Student: The target is a DUF6514 family protein from Evtepia sp.: MRKLLLGEADLTEWAGDPLTCRYQLLVRTTPPPVCCESYGISVEIVQTGEREEVWDLTVRPDRIQELAEQLIGGGVTPCSLRDIVEDWL

The starting minibinder is: MRRLRRMFRRIFRDAARRIGSRDPARIRIAAMPEAQELARQVGLSLAEYEEVIRDGFAEFKARYLDQ

Computed backbone of the complex, before any changes:
Amino acid sequence: MRKLLLGEADLTEWAGDPLTCRYQLLVRTTPPPVCCESYGISVEIVQTGEREEVWDLTVRPDRIQELAEQLIGGGVTPCSLRDIVEDWL
Amino acid sequence: MRRLRRMFRRIFRDAARRIGSRDPARIRIAAMPEAQELARQVGLSLAEYEEVIRDGFAEFKARYLDQ
């Protein structure tokens, strides 16, 4: 199992406090018989430690790359991640 | 409260029109920068923002996407 940094987004300041979302790719192998890499997403607010992870979203690198770019561009927070993924699948 | 929810619904609708999509995930993501700016302007904490946007988007889906 691997975690790879995808990028960061700075949230707008809330009451003068900087918040940064860090986005990571989650990689692991699906069990037999398919045995391929499966990709998920992790979002963490660096300053608070709030984190949400969703594993095994897709086996397609192009799909996960597109999702990651959208999440970073939108500044998606950990709380919103699972709701968005449910609609994305 | 009610005024805030209406403002968020407008943001989601405008995002849907801007990107030309009915895909809920795409709309929610596209709307988030503006929604975050509104939340900051009205003084919501991050936790309050997350609650309001979750509820607001669920209502937006029900009114405008699930029809």

Tutor: All structures and binding outcomes here are computed predictions, not measurements.

Student: The first round makes P33→R, R40→Q and Y49→F in the binder, where P33 rests on target G74, R40 on T12 and Y49 on W14. What happens to the interaction?

Tutor: It is predicted to tighten, making this the running best. R33 keeps the G74 contact and hydrogen-bonds to the target backbone at D10 and G73. Q40 keeps T12 and bonds to the E13 backbone, while F49 stays on W14. The added bonds may help, though no replacement can be credited alone.

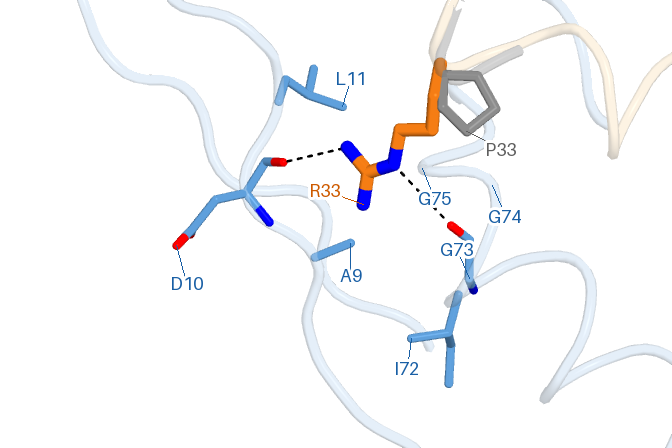
P33→R near target D10, G73 and G74, with the old side chain gray, the new one orange and target residues blue. Only one of the repeated predictions is pictured each time, with dashes for its possible hydrogen bonds; the text follows the consensus of the predictions, so the two can differ.

Student: Binder I29 packs against target Q70, L71, V76 and I84, and binder E50 bonds to T77 and S80. Where does I29→S with E50→Q stand against the running best?

Tutor: Far behind in predicted binding, with no reliable pose. A small polar serine probably cannot fill isoleucine's largely hydrophobic site, although E50→Q may contribute.

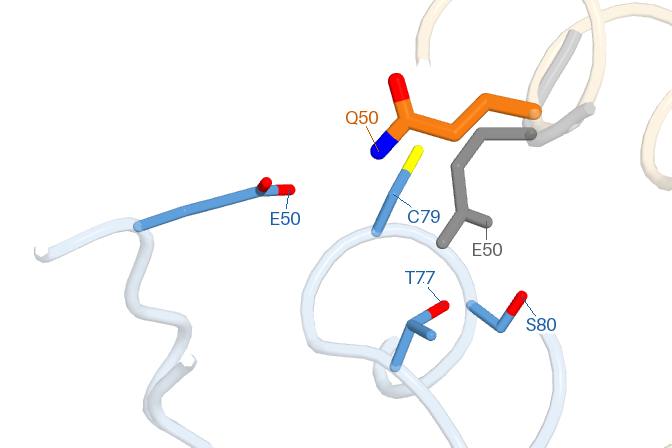
E50→Q, overlaid on the earlier pose, near target T77, C79 and S80.

Student: Binder M32 lies on target V76, while D66, in a loop, has no lasting target contact. Would binding suffer with M32→S and D66→L?

Tutor: No, predicted binding improves, and both replacements join the running best. S32 sits against target G74 and hydrogen-bonds to its backbone, which glycine leaves accessible to a short side chain. L66 makes no steady contact, so serine is the likelier contributor, though it is not tested alone.

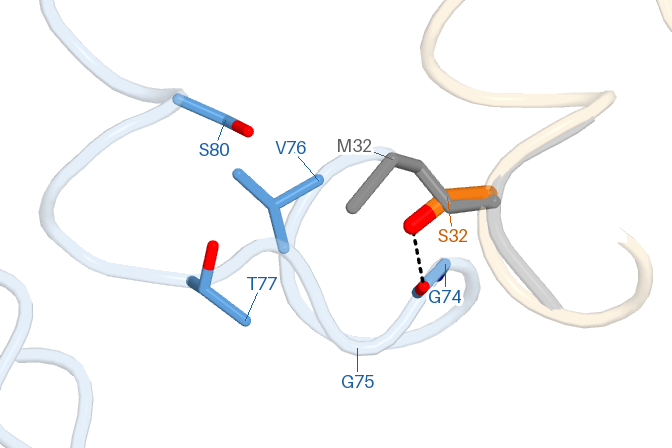
M32→S beside target G74, G75 and V76.

Student: Should we expect improvement from I29→A, S32→A and E37→Q? Binder I29 fills its hydrophobic site, S32 bonds to target G74, and E37 grazes T12.

Tutor: No, expect a steep decline. A29 retains only target Q70, A32 touches G74 without the bond, and Q37 still grazes T12. Lost hydrophobic packing is a plausible cause, as with serine at 29.

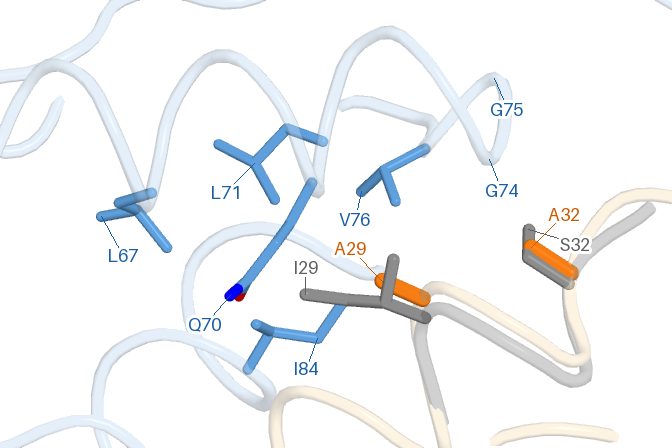
I29→A and S32→A among target Q70, L71, G74, V76 and I84.

Student: Evaluate A25→K, Q40→M and E50→H. Binder A25 touches target D87 and W88, Q40 lies along T12 to W14 and bonds to E13, and E50 bonds to T77 and S80.

Tutor: A much worse binder, by prediction. K25 trades target D87 for I84, M40 loses W14 and the E13 bond, and H50 loses the S80 bond. Binder R54 also releases the C79 backbone. Lysine may crowd a spot suited to alanine, but the causes are entangled.

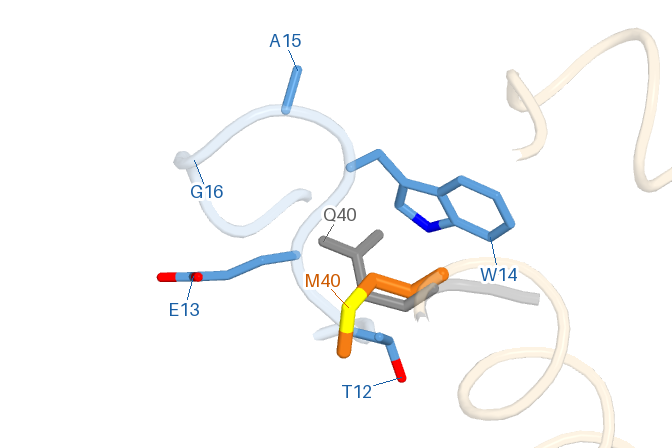
Q40→M beside target T12, E13 and W14.

Student: Binder R33 bonds to the target backbone at D10 and G73, and L46 leans on W14. What do R33→E and L46→I do to the interaction?

Tutor: The modelled interaction loosens sharply, leaving no dependable pose. Glutamate cannot donate arginine's hydrogen bonds to backbone carbonyls, and isoleucine's different branching may fit the tryptophan poorly.

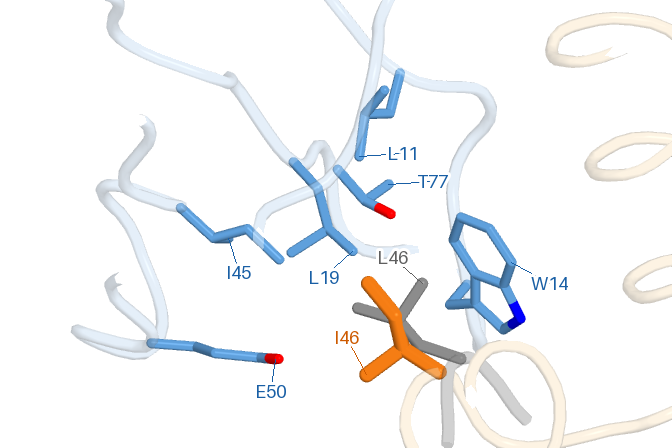
L46→I near target W14, L19 and I45.

Student: Where does L46→H with R54→Q stand? Binder L46 touches target W14, while R54 forms a salt bridge with D83 and bonds to the C79 backbone.

Tutor: Far behind the running best in the predictions. H46 still touches target W14, and binder L44 gains a backbone bond to it. Q54 hydrogen-bonds to D83 but loses the charge pairing and the C79 bond, which may be costly.

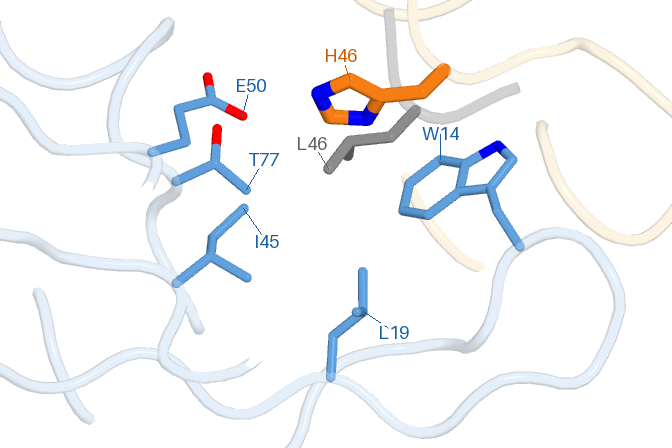
L46→H near target W14, I45 and T77.

Student: Would binding suffer if R54→Q, at that same salt bridge, came with L44→F, where the binder's loop leucine only brushes target W14?

Tutor: Yes, predicted binding suffers badly, and no convincing pose emerges. Both variants with Q54 fall far, suggesting that the positive charge matters, though a bulkier loop residue could also interfere.

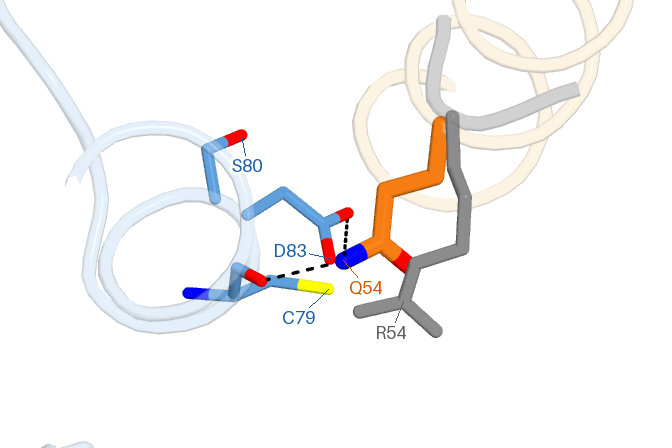
R54→Q near target C79, S80 and D83.

Student: Binder I53 brushes target S80, and K61 forms a salt bridge with D87. Should we expect I53→A and K61→R to help?

Tutor: No, expect a large decline. Neither new residue holds a target contact, and the pose shifts. Binder R28 loses its bond to S80, R54 its bond to C79, and Q40 its contact with T12. Keeping the charge at 61 is not enough here; perhaps I53 supports the binder's own helix packing.

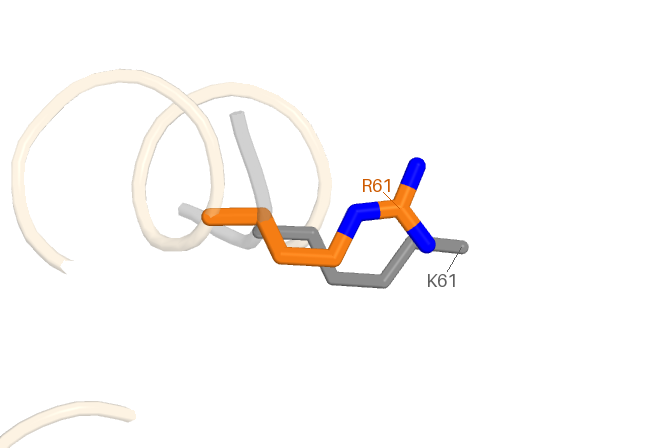
K61→R, with the old binder overlaid on the new pose and no target residue near enough to draw.

Student: Evaluate Q36→A, E50→V and F57→Y. Binder Q36 packs against target W14 and bonds to the G75 backbone, E50 bonds to T77 and S80, and F57 skims D87.

Tutor: A far worse predicted binder, without a trustworthy pose. Alanine cannot span two separate stretches of the target as glutamine does, which may matter, but the other replacements cloud the cause.

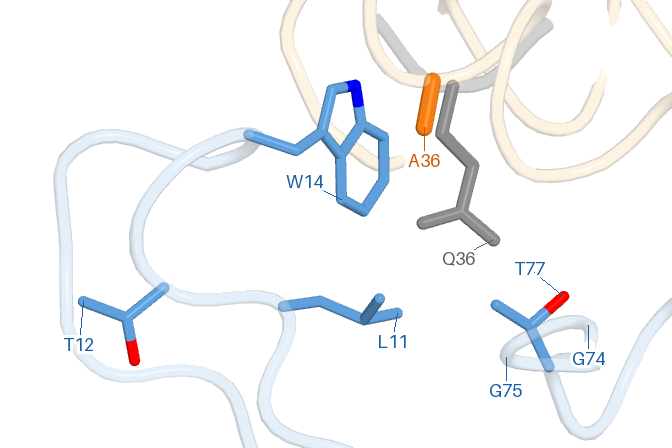
Q36→A near target W14 and G75.

Student: What do R28→H, Q36→S and A39→V do? Binder R28 pairs with target D83, bonds to S80 and lies on I84. Q36 links W14 with G75, and A39 touches W14.

Tutor: They loosen the predicted interaction. H28 keeps target S80 and I84 but loses the salt bridge, S36 merely grazes T12, and V39 stays on W14. Binder S32 loses G74 and E50 its T77 bond, while R33 gains a backbone bond to G74 and L46 reaches L19 and I45. These gains apparently cannot offset the losses.

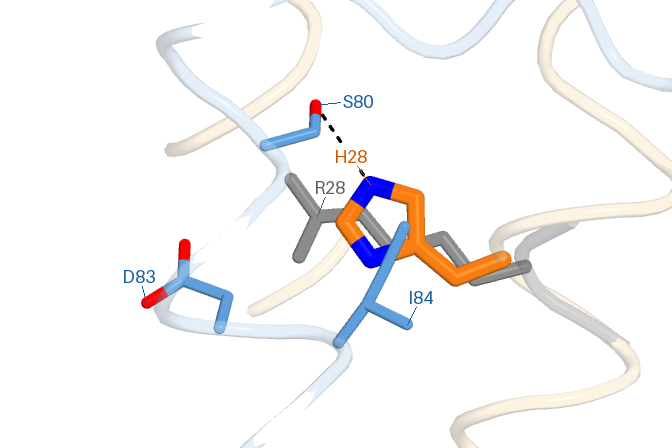
R28→H against target S80, D83 and I84.

Student: Where do Q36→N and Q40→N leave us? Both binder glutamines touch target W14, with Q36 bonding to the G75 backbone and Q40 to that of E13.

Tutor: Far behind the running best, as modelled. N36 keeps the G75 bond but loses W14, and N40 shifts its bond to the W14 backbone. Binder S32 and E50 lose their bonds to G74 and T77. Asparagine keeps the amide but is one carbon shorter, so reach probably matters at 36.

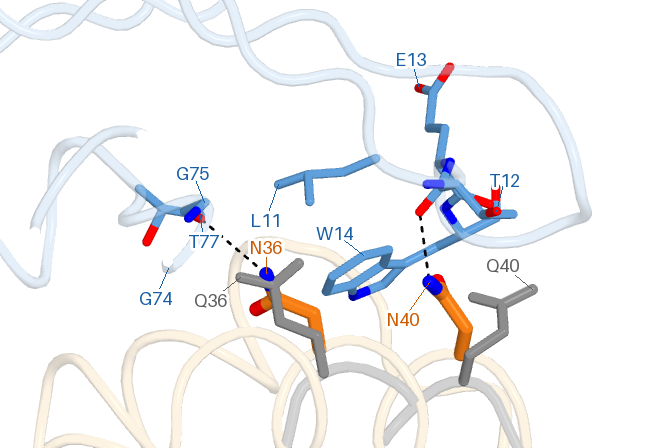
Q36→N and Q40→N near target E13, W14 and G75.

Student: Binder P24 rests on target D87, and R54 pairs with D83. Would binding suffer with P24→N and R54→E?

Tutor: Yes, heavily, according to the prediction. N24 still touches target D87, but E54 puts a negative charge beside D83. Repulsion in place of attraction is the likely reason, consistent with both Q54 variants.

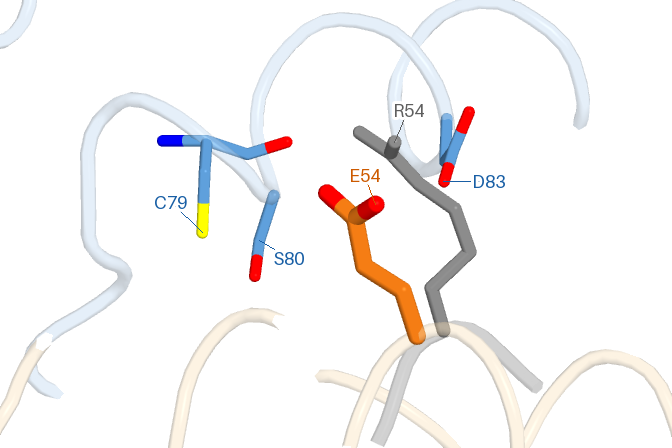
R54→E near target C79, S80 and D83.

Student: Should we expect improvement from Q36→E and L46→A? Both original binder residues touch target W14, and Q36 also bonds to G75.

Tutor: No, expect a major decline, with no credible pose. Glutamate has glutamine's length but lacks its hydrogen-bond donor, and alanine offers the tryptophan little surface. Either could be responsible.

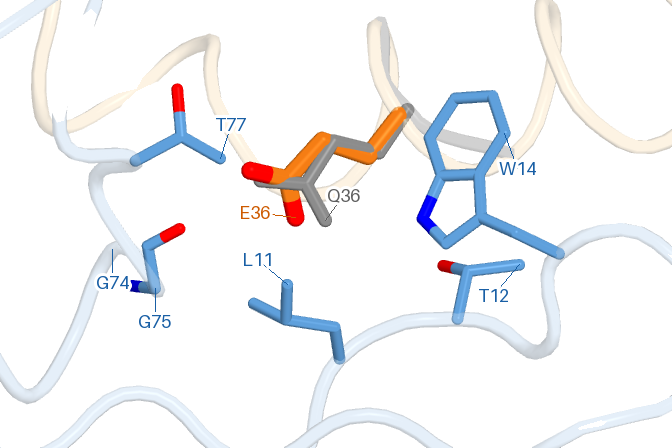
Q36→E, overlaid on the earlier pose, near target W14 and G75.

Student: Evaluate R33→P and Q40→R, which restore starting residues. Binder R33 currently bonds to the target backbone at D10 and G73, and Q40 at E13.

Tutor: A much worse predicted binder, with no settled pose. Proline cannot make arginine's bonds, which may explain some of the drop. Yet the starting design docks with both residues, so their effect seems to depend on the other replacements now present.

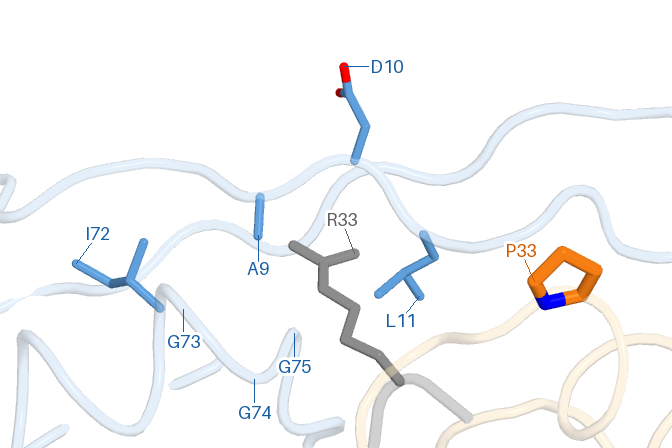
R33→P, overlaid on the earlier pose, near target D10, G73 and G74.

Student: What does R33→P do together with L46→P? Binder R33 holds those same backbone bonds, and L46 lies on target W14.

Tutor: The predicted interaction loosens greatly, and the pose is uncertain. Besides removing arginine's bonds, this puts prolines into the binder's second and third helices, possibly distorting both.

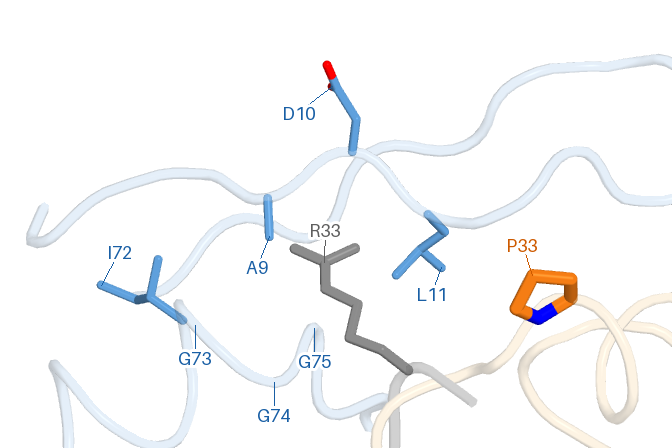
R33→P, superimposed on the earlier pose, beside target D10, G73 and G74.

Student: Where does the variant with A25→R, Q36→A and K61→L stand? Binder A25 touches target D87 and W88, Q36 spans W14 and G75, and K61 pairs with D87.

Tutor: Far behind the running best in predicted binding, with no reliable placement. Added bulk at 25, lost reach at 36 and lost charge at 61 are all plausible causes.

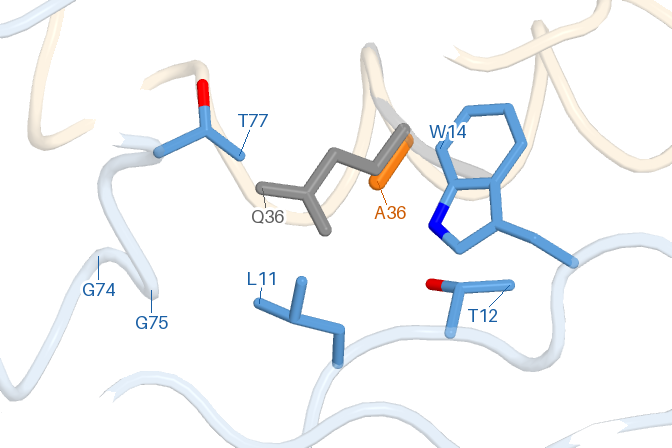
Q36→A, overlaid on the earlier pose, near target W14 and G75.

Student: Binder E37 grazes target T12, and L46 rests on W14. Would binding suffer with E37→R and L46→H?

Tutor: Yes, predicted binding suffers. R37 still only grazes target T12, while H46 touches W14 and T77. The more polar histidine may suit this site less than leucine. The drop is smaller than when H46 accompanies Q54, again hinting that R54 matters.

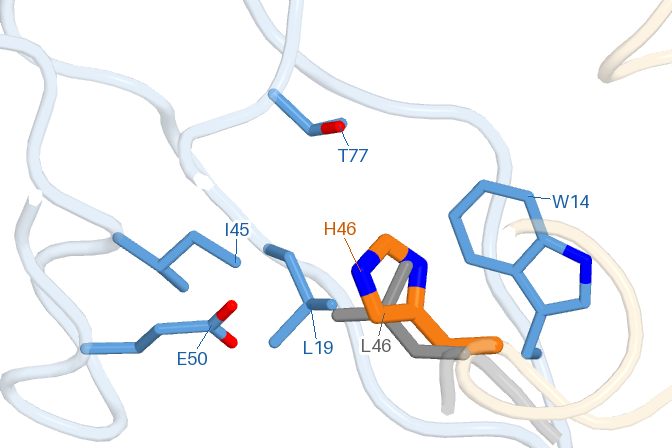
L46→H beside target W14 and T77.

Student: Should we expect improvement from Q40→T and E50→G? Binder Q40 lies along target T12 to W14 and bonds to E13, while E50 bonds to T77 and S80 and touches C79.

Tutor: Yes, improvement is expected, and this becomes the running best. T40 keeps target T12 and W14 but loses E13, and G50 only brushes C79. Binder L46 gains target I45, and R54 packs against D83. Removing glutamate may let the helix settle closer, though the contacts do not fully explain the gain. The lost hydrogen bonds appear dispensable, so they are weak explanations for earlier declines.

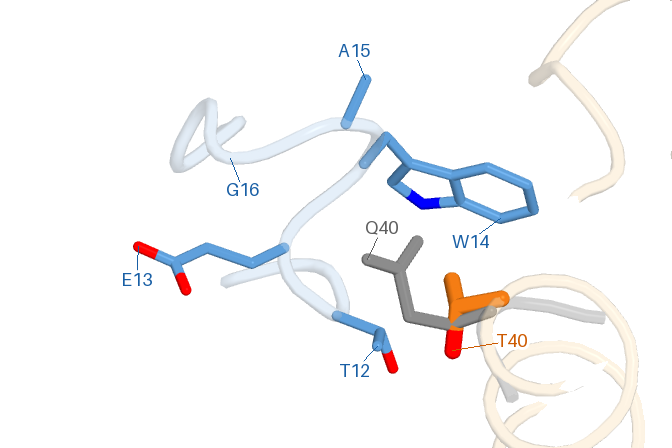
Q40→T beside target T12, E13 and W14.

Student: Which design is best overall?

Tutor: That one, predicted to bind far better than the start, with a confidently modelled interface. It carries M32→S, P33→R, R40→T, Y49→F, E50→G and D66→L: MRRLRRMFRRIFRDAARRIGSRDPARIRIAASREAQELATQVGLSLAEFGEVIRDGFAEFKARYLLQ

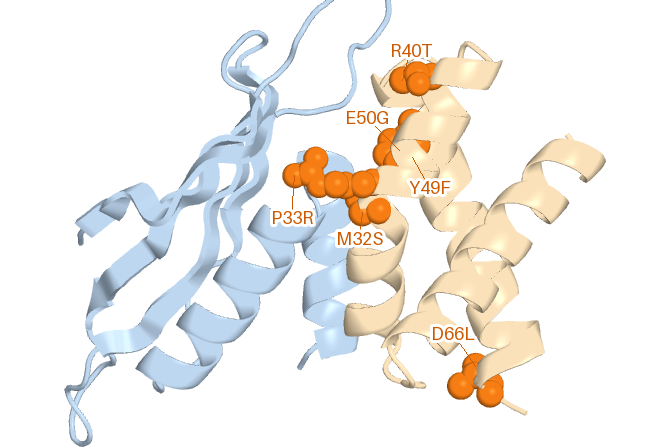
The whole final complex, with the target pale blue, the binder pale orange and side chains that differ from the start as orange spheres.

Student: What does this target want from a binder?

Tutor: The predictions favor a substantial hydrophobic side chain, like binder I29, against target L71, V76 and I84. They favor binder A39, T40, L46 and F49 around target W14, with Q36 long enough to touch that ring while bonding to G75. The target backbone at D10, G73 and G74 suits hydrogen-bond donors, supplied by binder R33 and S32. Acidic target D83 and D87 suit the positive charges of binder R28, R54 and K61. Small residues fit at binder positions 25 and 50.

Since replacements always come in groups, individual preferences remain inferences. Still, the predictions argue against shrinking binder residues 29 or 36, putting long side chains at 25, placing acids at 33, 36 or 54, replacing L46, or introducing prolines into the contacting helices.